User: The target is a Bacillales protein containing a ribosomal protein eL8/eL30/eS12/Gadd45 domain, and the binder is a 90-residue minibinder.

Target sequence: MDKLYQLLGLAARAGKLVSGEEQVLRAIRSGRAFLVLISQDAAKNAAKKIADKCTYYQVPLSQAGSRRQLGRAVGKGERVVVAVVDPGFSRLMRNRIRVTDGGD

Starting design: MRRRLRRLRRYFRLYRRGMRRLRRMHRRGASDEAFRPAALRIFRRLIEAAPSAAEMRVPYREIIALLRARGDREAVRVLRNRFRAYARAQ

Predicted complex (target, then binder):
Amino acid sequence: MDKLYQLLGLAARAGKLVSGEEQVLRAIRSGRAFLVLISQDAAKNAAKKIADKCTYYQVPLSQAGSRRQLGRAVGKGERVVVAVVDPGFSRLMRNRIRVTDGGD
Amino acid sequence: MRRRLRRLRRYFRLYRRGMRRLRRMHRRGASDEAFRPAALRIFRRLIEAAPSAAEMRVPYREIIALLRARGDREAVRVLRNRFRAYARAQ
Repeated sequence: MDKLYQLLGLAARAGKLVSGEEQVLRAIRSGRAFLVLISQDAAKNAAKKIADKCTYYQVPLSQAGSRRQLGRAVGKGERVVVAVVDPGFSRLMRNRIRVTDGGD
Repeated sequence: MRRRLRRLRRYFRLYRRGMRRLRRMHRRGASDEAFRPAALRIFRRLIEAAPSAAEMRVPYREIIALLRARGDREAVRVLRNRFRAYARAQ
């Protein structure tokens, strides 16, 4: 978990993340998202919306701590959802987590 | 050497199986609701298994051709953007 958050910080500084429900959904629909991380404490409606889009567009999805932890990792306030828009960072992060939705 | 060869064998197995399934679905008239997610899933799995962008050029062109033949402009755009981002990161 600590390494995942370290990678998120690096990706944020490299400009390889988008955060917030609308920006993440836009990245998913456009094909730019390679991995989506959602907080464990996301509201049920928001979590379902993100999960449905990840399934439809075949973007890996994983839960990653609380919204405070996710926000801290990216150097911001609370963040419920983040999309990784770089395949290299996505590969590195996926080596540290198990993902759902389209993963076999 | 053994790790690279195993990775290539896994990639080509996924490629053969994935493309056979997509072509069968297309031939049998699968709906866009069924075809689009299948095409995107197979492309994602191939990206994850591929050693480099070079291996992805053929399946990219083949899947794009199927999506274009079906008139699915949205899926073409999504796949194109995903491949471009992938290739750029190489």

How does the binder sit?

Expert: It docks through helices 2 and 4. On helix 2, Arg36, Leu40, Arg41 and Arg44 lie along target Tyr56, Tyr57, Gln58 and Pro60, and Glu48 forms a salt bridge with target Arg94. Helix 4 runs across target Tyr57, Ser30, Phe34 and Pro87. All structures and binding effects here are predictions, not measurements. Each variant is compared with the baseline, the best design so far.

User: Is binding preserved, improved, or reduced following the binder mutations Arg36→Ser and Tyr86→Leu?

Expert: Improved, by prediction. Ser36 gives up arginine's hydrogen bond to target Tyr56, but binder Pro37 now rests against that ring. On helix 4, Leu86 keeps the contact with target Pro87 and adds target Phe34, a nonpolar pair that plausibly suits leucine. Binder Arg44 and Val78 also gain packing. Neither mutation can be credited alone, and both enter the baseline.

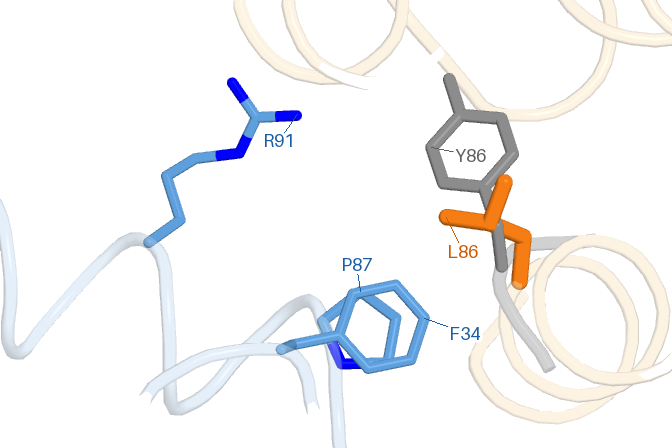
Tyr86→Leu near target Phe34, Pro87 and Arg91, with the old side chain gray, the new one orange and target residues blue. Dashes in these pictures mark polar contacts in a single prediction; the description keeps to bonds found in a majority of the models.

User: Rate Glu74→Val with Asn81→Leu: helps, hurts, or neutral?

Expert: Hurts badly, in the model. These helix 4 residues hydrogen-bond to target Tyr57 and the backbone of target Ser30, respectively. Nonpolar side chains cannot make those bonds, which may be why no reliable docking emerges.

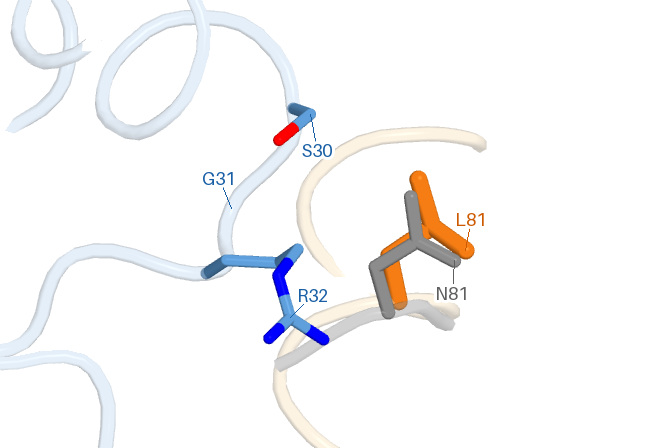
Asn81→Leu beside target Ser30, Gly31 and Arg32.

User: Does Arg44→Ser with Val78→Thr leave binding intact?

Expert: No, it severely impairs predicted binding. In the baseline, Arg44 hydrogen-bonds to target Gln58 and leans on target Pro60, while Val78 nestles against target Gly31 and Tyr57. The variant's placement is uncertain, but serine's short reach and threonine's polar hydroxyl could each spoil that fit.

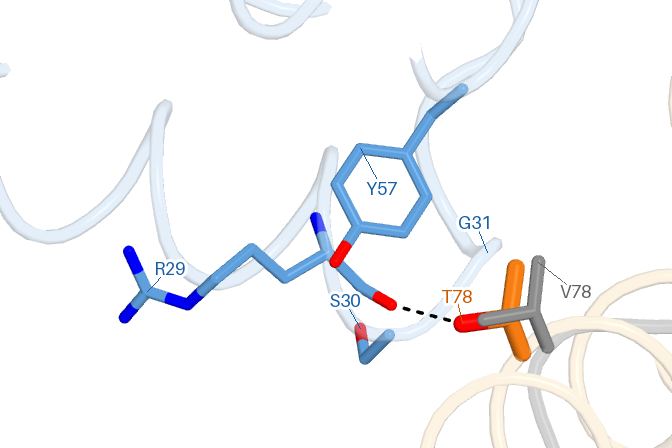
Val78→Thr among target Ser30, Gly31 and Tyr57.

User: Briefly: Arg77→Glu plus Leu86→Ala, and binding?

Expert: A large computed loss. On helix 4, Arg77 only grazes target Ser30, and Glu77 makes no lasting contact. Ala86 hardly reaches target Phe34 and Pro87, which leucine covers, and binder Leu40 and Arg44 stop packing against target Gln58. Lost nonpolar contact is a likely contributor, though the charge reversal may matter too.

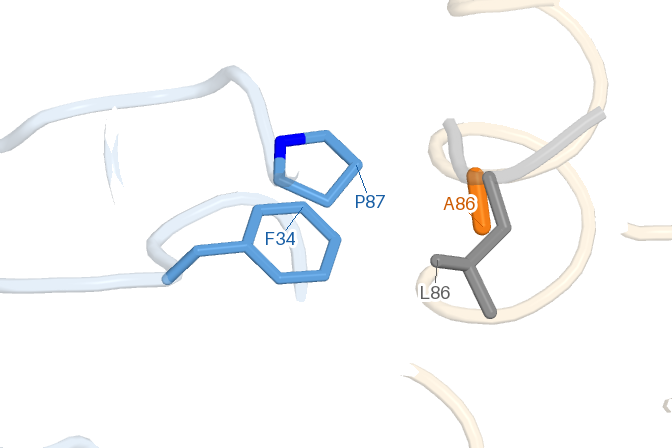
Leu86→Ala opposite target Phe34 and Pro87.

User: Would Pro37→Ser with Leu40→Ile hurt the binder's grip?

Expert: Yes, it is expected to weaken it greatly. Pro37 and Leu40 seat helix 2 against target Tyr56, Tyr57 and Gln58, and the variant finds no convincing position. Serine offers less nonpolar surface and isoleucine branches closer to the backbone, so either might disturb the seating.

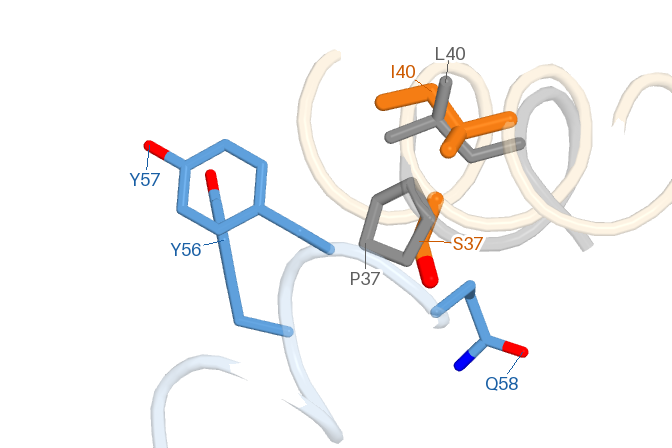
Pro37→Ser and Leu40→Ile along target Tyr56, Tyr57 and Gln58.

User: Is binding preserved, improved, or reduced after Arg82→Gln and Ala89→Asp?

Expert: Sharply reduced, in the prediction. On helix 4, Arg82 lies against target Phe34 and hydrogen-bonds to the target backbone at Gly31 and Tyr57, while Ala89 touches target Pro87. Glutamine may be too short, and aspartate may bring charge to a nonpolar spot, but there is no trustworthy pose to confirm either.

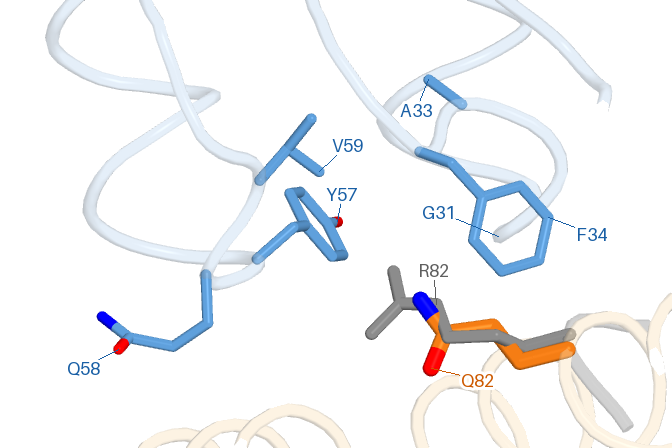
Arg82→Gln amid target Gly31, Phe34 and Tyr57.

User: Does Glu48→Thr with Ala89→Gly help, hurt, or make no difference?

Expert: It hurts modelled binding. Thr48 loses the salt bridge and only brushes target Arg94. Gly89 loses the packing against target Pro87 and merely skims target Asp86. Either loss could contribute, as could glycine's tendency to loosen helices.

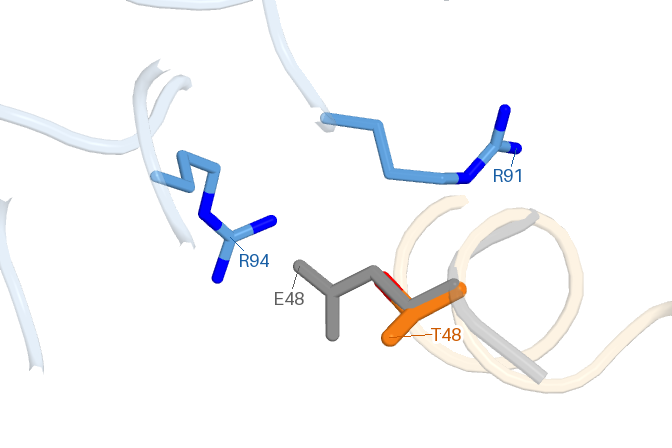
Glu48→Thr near target Arg91 and Arg94.

User: Does binding stay intact with Arg41→Phe and Glu48→Ile?

Expert: No, it is predicted to weaken. Phe41 contacts target Gln58, as arginine does. Ile48 has a backbone hydrogen bond to target Arg91 but cannot pair with the charge of target Arg94. The missing salt bridge, shared with the Thr48 variant, is a reasonable suspect.

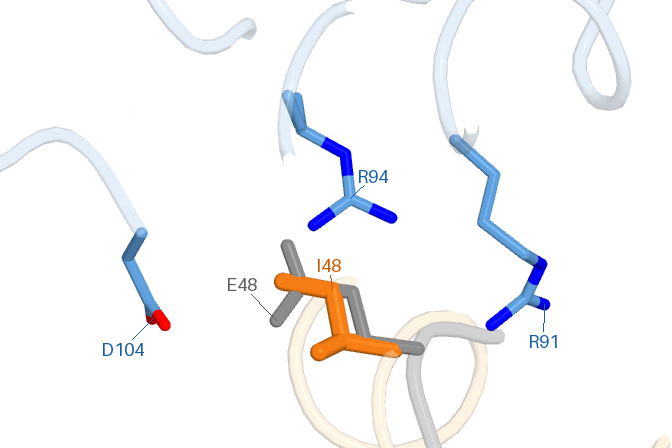
Glu48→Ile with target Arg91, Arg94 and Asp104.

User: In brief, what do Ser36→Ala and Pro37→Ala do to binding?

Expert: They impair it, by computation. Both positions lose touch with target Tyr56, and Ala37 just skims target Gln58. Binder Val78 also leaves target Gly31, and binder Arg82 loses its bond to the backbone of target Tyr57, suggesting that this end of helix 2 influences how helix 4 sits.

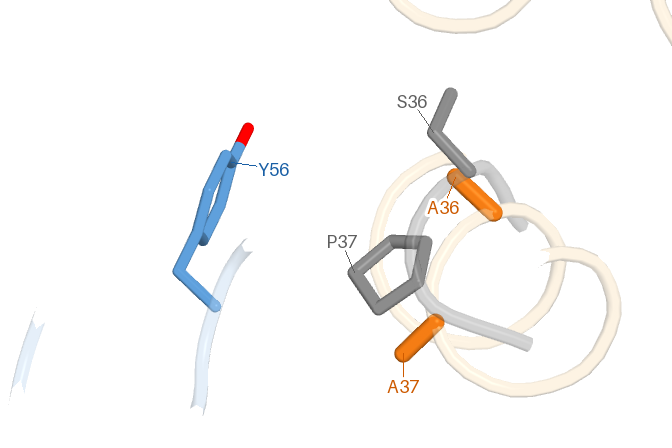
Ser36→Ala and Pro37→Ala beside target Tyr56.

User: Would Arg4→Ala with Glu48→Asp loosen the grip?

Expert: No, predicted binding holds about steady. Position 4, on helix 1, has no stable target contact either way. Asp48 is shorter than glutamate but keeps the salt bridge with target Arg94, so charge seems to matter more than length. The baseline stays as it is.

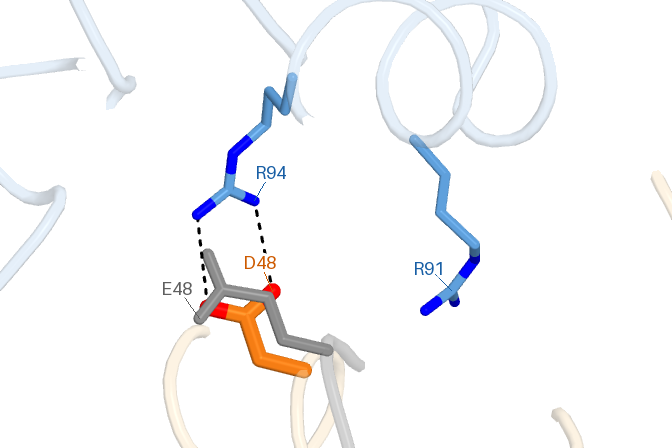
Glu48→Asp near target Arg91 and Arg94.

User: Is binding preserved, improved, or reduced following Pro37→Arg and Ala85→Leu?

Expert: Preserved, in the model. Arg37 takes over proline's contact with target Tyr56. On helix 4, Leu85 keeps alanine's contact with target Phe34 and also reaches target Arg32. Binder Arg44 gains a salt bridge with target Asp101, but binder Val78 leaves target Gly31. Gains and losses may cancel, and neither mutation is adopted here.

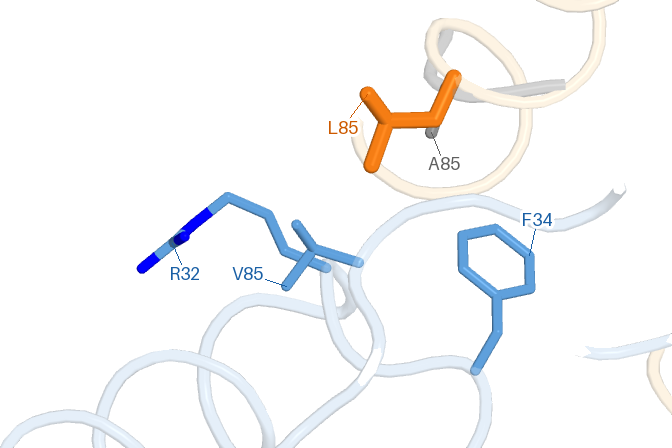
Ala85→Leu against target Arg32, Phe34 and Val85.

User: Rate Glu48→Asp with Ala85→Leu: helps, hurts, or neutral?

Expert: Helps, by prediction. Asp48 retains the salt bridge with target Arg94, while Leu85 extends the packing from target Phe34 to target Arg32. The extra coverage may be useful, but each mutation also appears in a neutral variant with a different partner, and the contacts do not fully explain why this pairing does better. Both join the baseline.

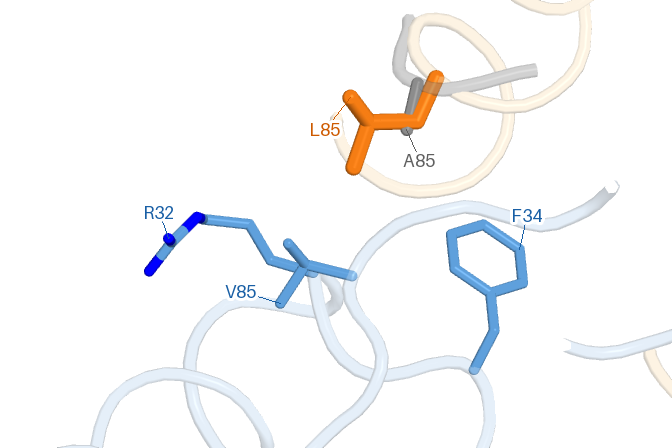
Ala85→Leu with target Arg32, Phe34 and Val85.

User: Does Ile47→Glu with Arg82→Val leave binding intact?

Expert: No, it impairs computed binding. On helix 2, Glu47 keeps a backbone hydrogen bond to target Arg91 and adds salt bridges with target Arg91 and Arg94. Val82 touches target Gly31 and Phe34 but loses arginine's bond to the backbone of target Tyr57. Binder Arg44 shifts its hydrogen bonding onto the target backbone. Added charge pairs apparently do not guarantee a better design.

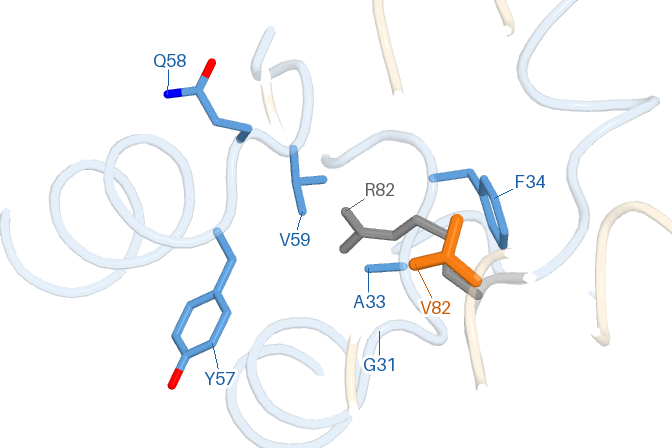
Arg82→Val amid target Gly31, Phe34 and Tyr57.

User: Briefly: Arg41→Gln plus Arg82→Gln, and binding?

Expert: A steep predicted drop. Gln41 still meets target Gln58, but Gln82 rests only on target Gly31, giving up target Phe34 and the backbone bond to target Tyr57. Binder Arg44 also loses its hydrogen bond to target Gln58. The contacts point toward position 82, though it is not isolated.

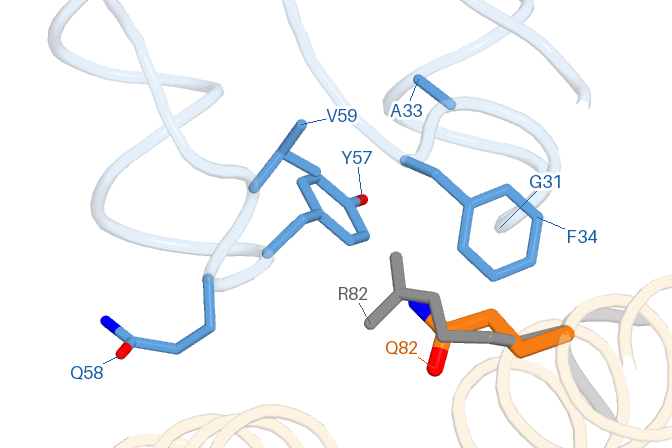
Arg82→Gln near target Gly31, Phe34, Tyr57 and Gln58.

User: Would Leu40→Ala with Ala50→Asn hurt the binder's hold?

Expert: Yes, it is expected to weaken it. Ala40 keeps target Gln58 but no longer reaches target Tyr57, whose backbone also loses its bond from binder Arg82. In a loop, Asn50 turns a faint touch on target Arg91 into packing and a hydrogen bond, seemingly too little to compensate.

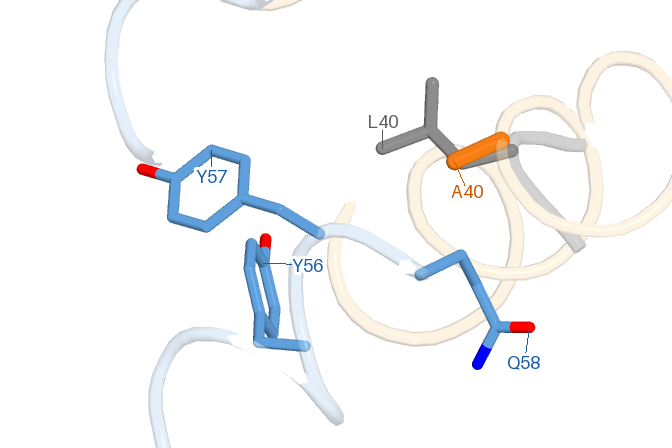
Leu40→Ala beside target Tyr56, Tyr57 and Gln58.

User: Is binding preserved, improved, or reduced with Glu74→Trp and Arg77→Trp?

Expert: Greatly reduced, as modelled. Glu74 hydrogen-bonds to target Tyr57, and Arg77 lightly touches target Arg29 and Ser30. The bulky rings remove a hydrogen-bond acceptor and may crowd this edge, although the variant cannot be placed reliably.

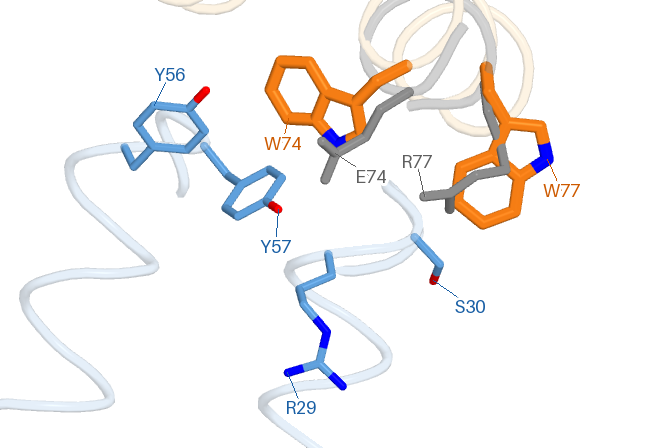
Glu74→Trp and Arg77→Trp near target Arg29, Ser30, Tyr56 and Tyr57.

User: Is Arg82→Thr with Leu85→Met helpful, harmful, or neutral?

Expert: Very harmful to predicted binding. Met85 covers target Arg32 and Phe34, as leucine does. Thr82 still touches target Phe34, but bonds to the target backbone at Gly31 instead of Tyr57. Binder Arg44 loses its hydrogen bond to target Gln58, and binder Val78 leaves target Gly31. Arginine's reach again looks important, though methionine may share the blame.

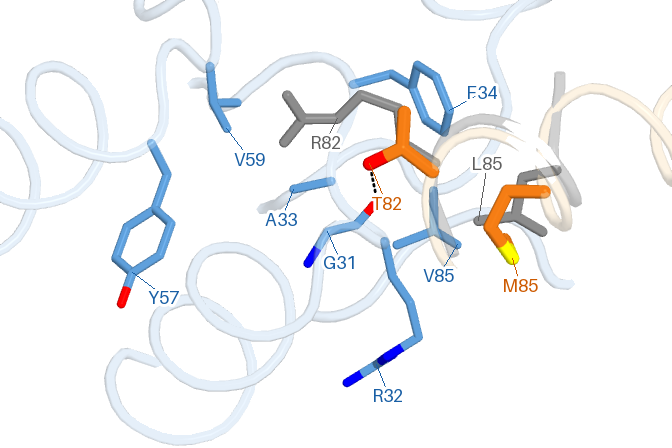
Arg82→Thr and Leu85→Met among target Gly31, Arg32, Phe34 and Tyr57.

User: Does binding survive Arg41→Lys and Asn81→Phe intact?

Expert: No, it suffers a large computed loss. Lys41 preserves both the positive charge and the contact with target Gln58. Phe81 presses against target Ser30 but cannot replace asparagine's hydrogen bond to its backbone, which seems the likelier cause.

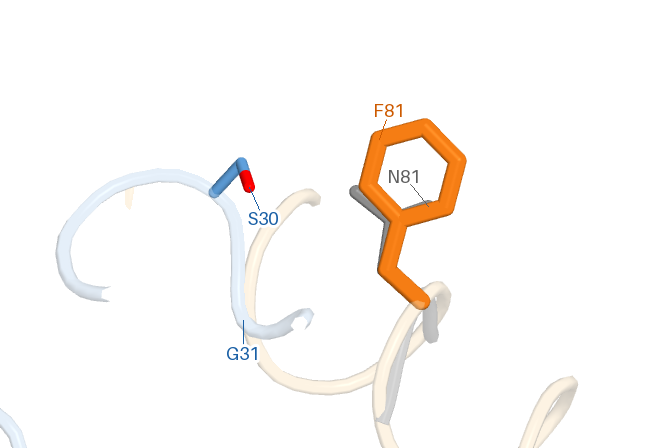
Asn81→Phe beside target Ser30 and Gly31.

User: In short, how do Leu40→Ala and Ala69→Lys affect binding?

Expert: They impair it, by prediction. Position 69, on helix 3, has no lasting target contact before or after. Ala40 again loses target Tyr57, binder Arg82 moves its backbone bond from target Tyr57 to target Ala33, and binder Val78 leaves target Gly31. Both Ala40 variants fall behind, suggesting that leucine's bulk matters.

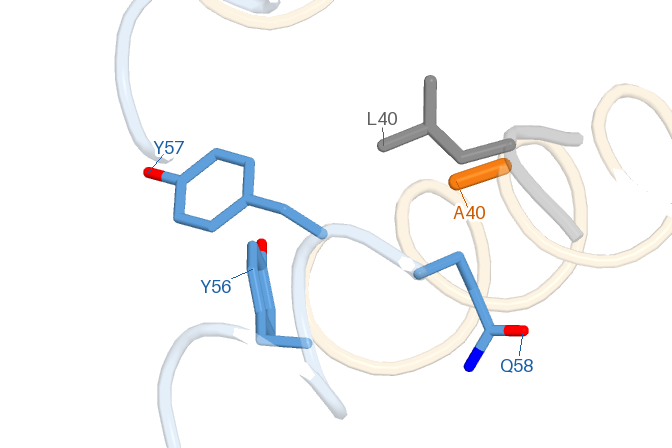
Leu40→Ala opposite target Tyr56, Tyr57 and Gln58.

User: Which design is best overall?

Expert: The one carrying Arg36→Ser, Glu48→Asp, Ala85→Leu and Tyr86→Leu. Its predicted binding is far better than the starting design's, and its interface is modelled with confidence.

Final design: MRRRLRRLRRYFRLYRRGMRRLRRMHRRGASDEAFSPAALRIFRRLIDAAPSAAEMRVPYREIIALLRARGDREAVRVLRNRFRLLARAQ

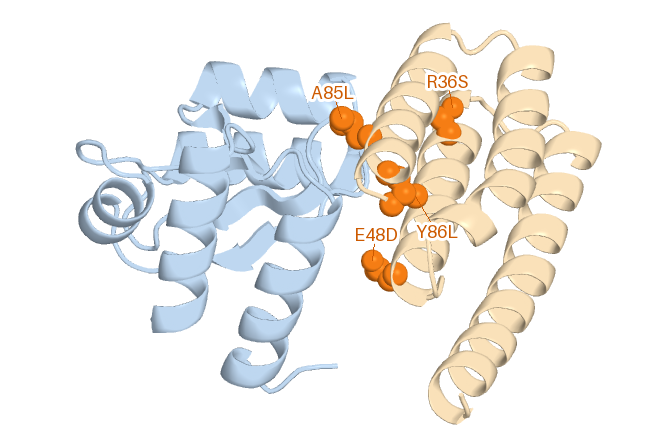
The final complex, with the target pale blue, the binder pale orange and the side chains that differ from the start as orange spheres.

User: What does this target want from a binder?

Expert: The predictions favor nonpolar packing on two patches, though paired mutations make each position's role an inference. Binder Pro37, Leu40 and Val78 cover target Tyr56 and Tyr57, while binder Leu85, Leu86 and Ala89 cover target Phe34 and Pro87. Leucine appears well sized at binder positions 40, 85 and 86.

They also favor polar side chains that reach specific partners: binder Arg82 to the backbone of target Tyr57, Asn81 to the backbone of target Ser30, Glu74 to target Tyr57, and Arg44 to target Gln58. Binder position 48 does best with an acid facing target Arg94.

They argue against shortening Arg82 or Arg44, trimming Leu40 or Leu86 to alanine, putting glycine or aspartate at 89, and placing hydrophobic side chains at 48, 74 or 81. New contacts around target Arg91 do not appear to repay losing the hold on target Tyr57.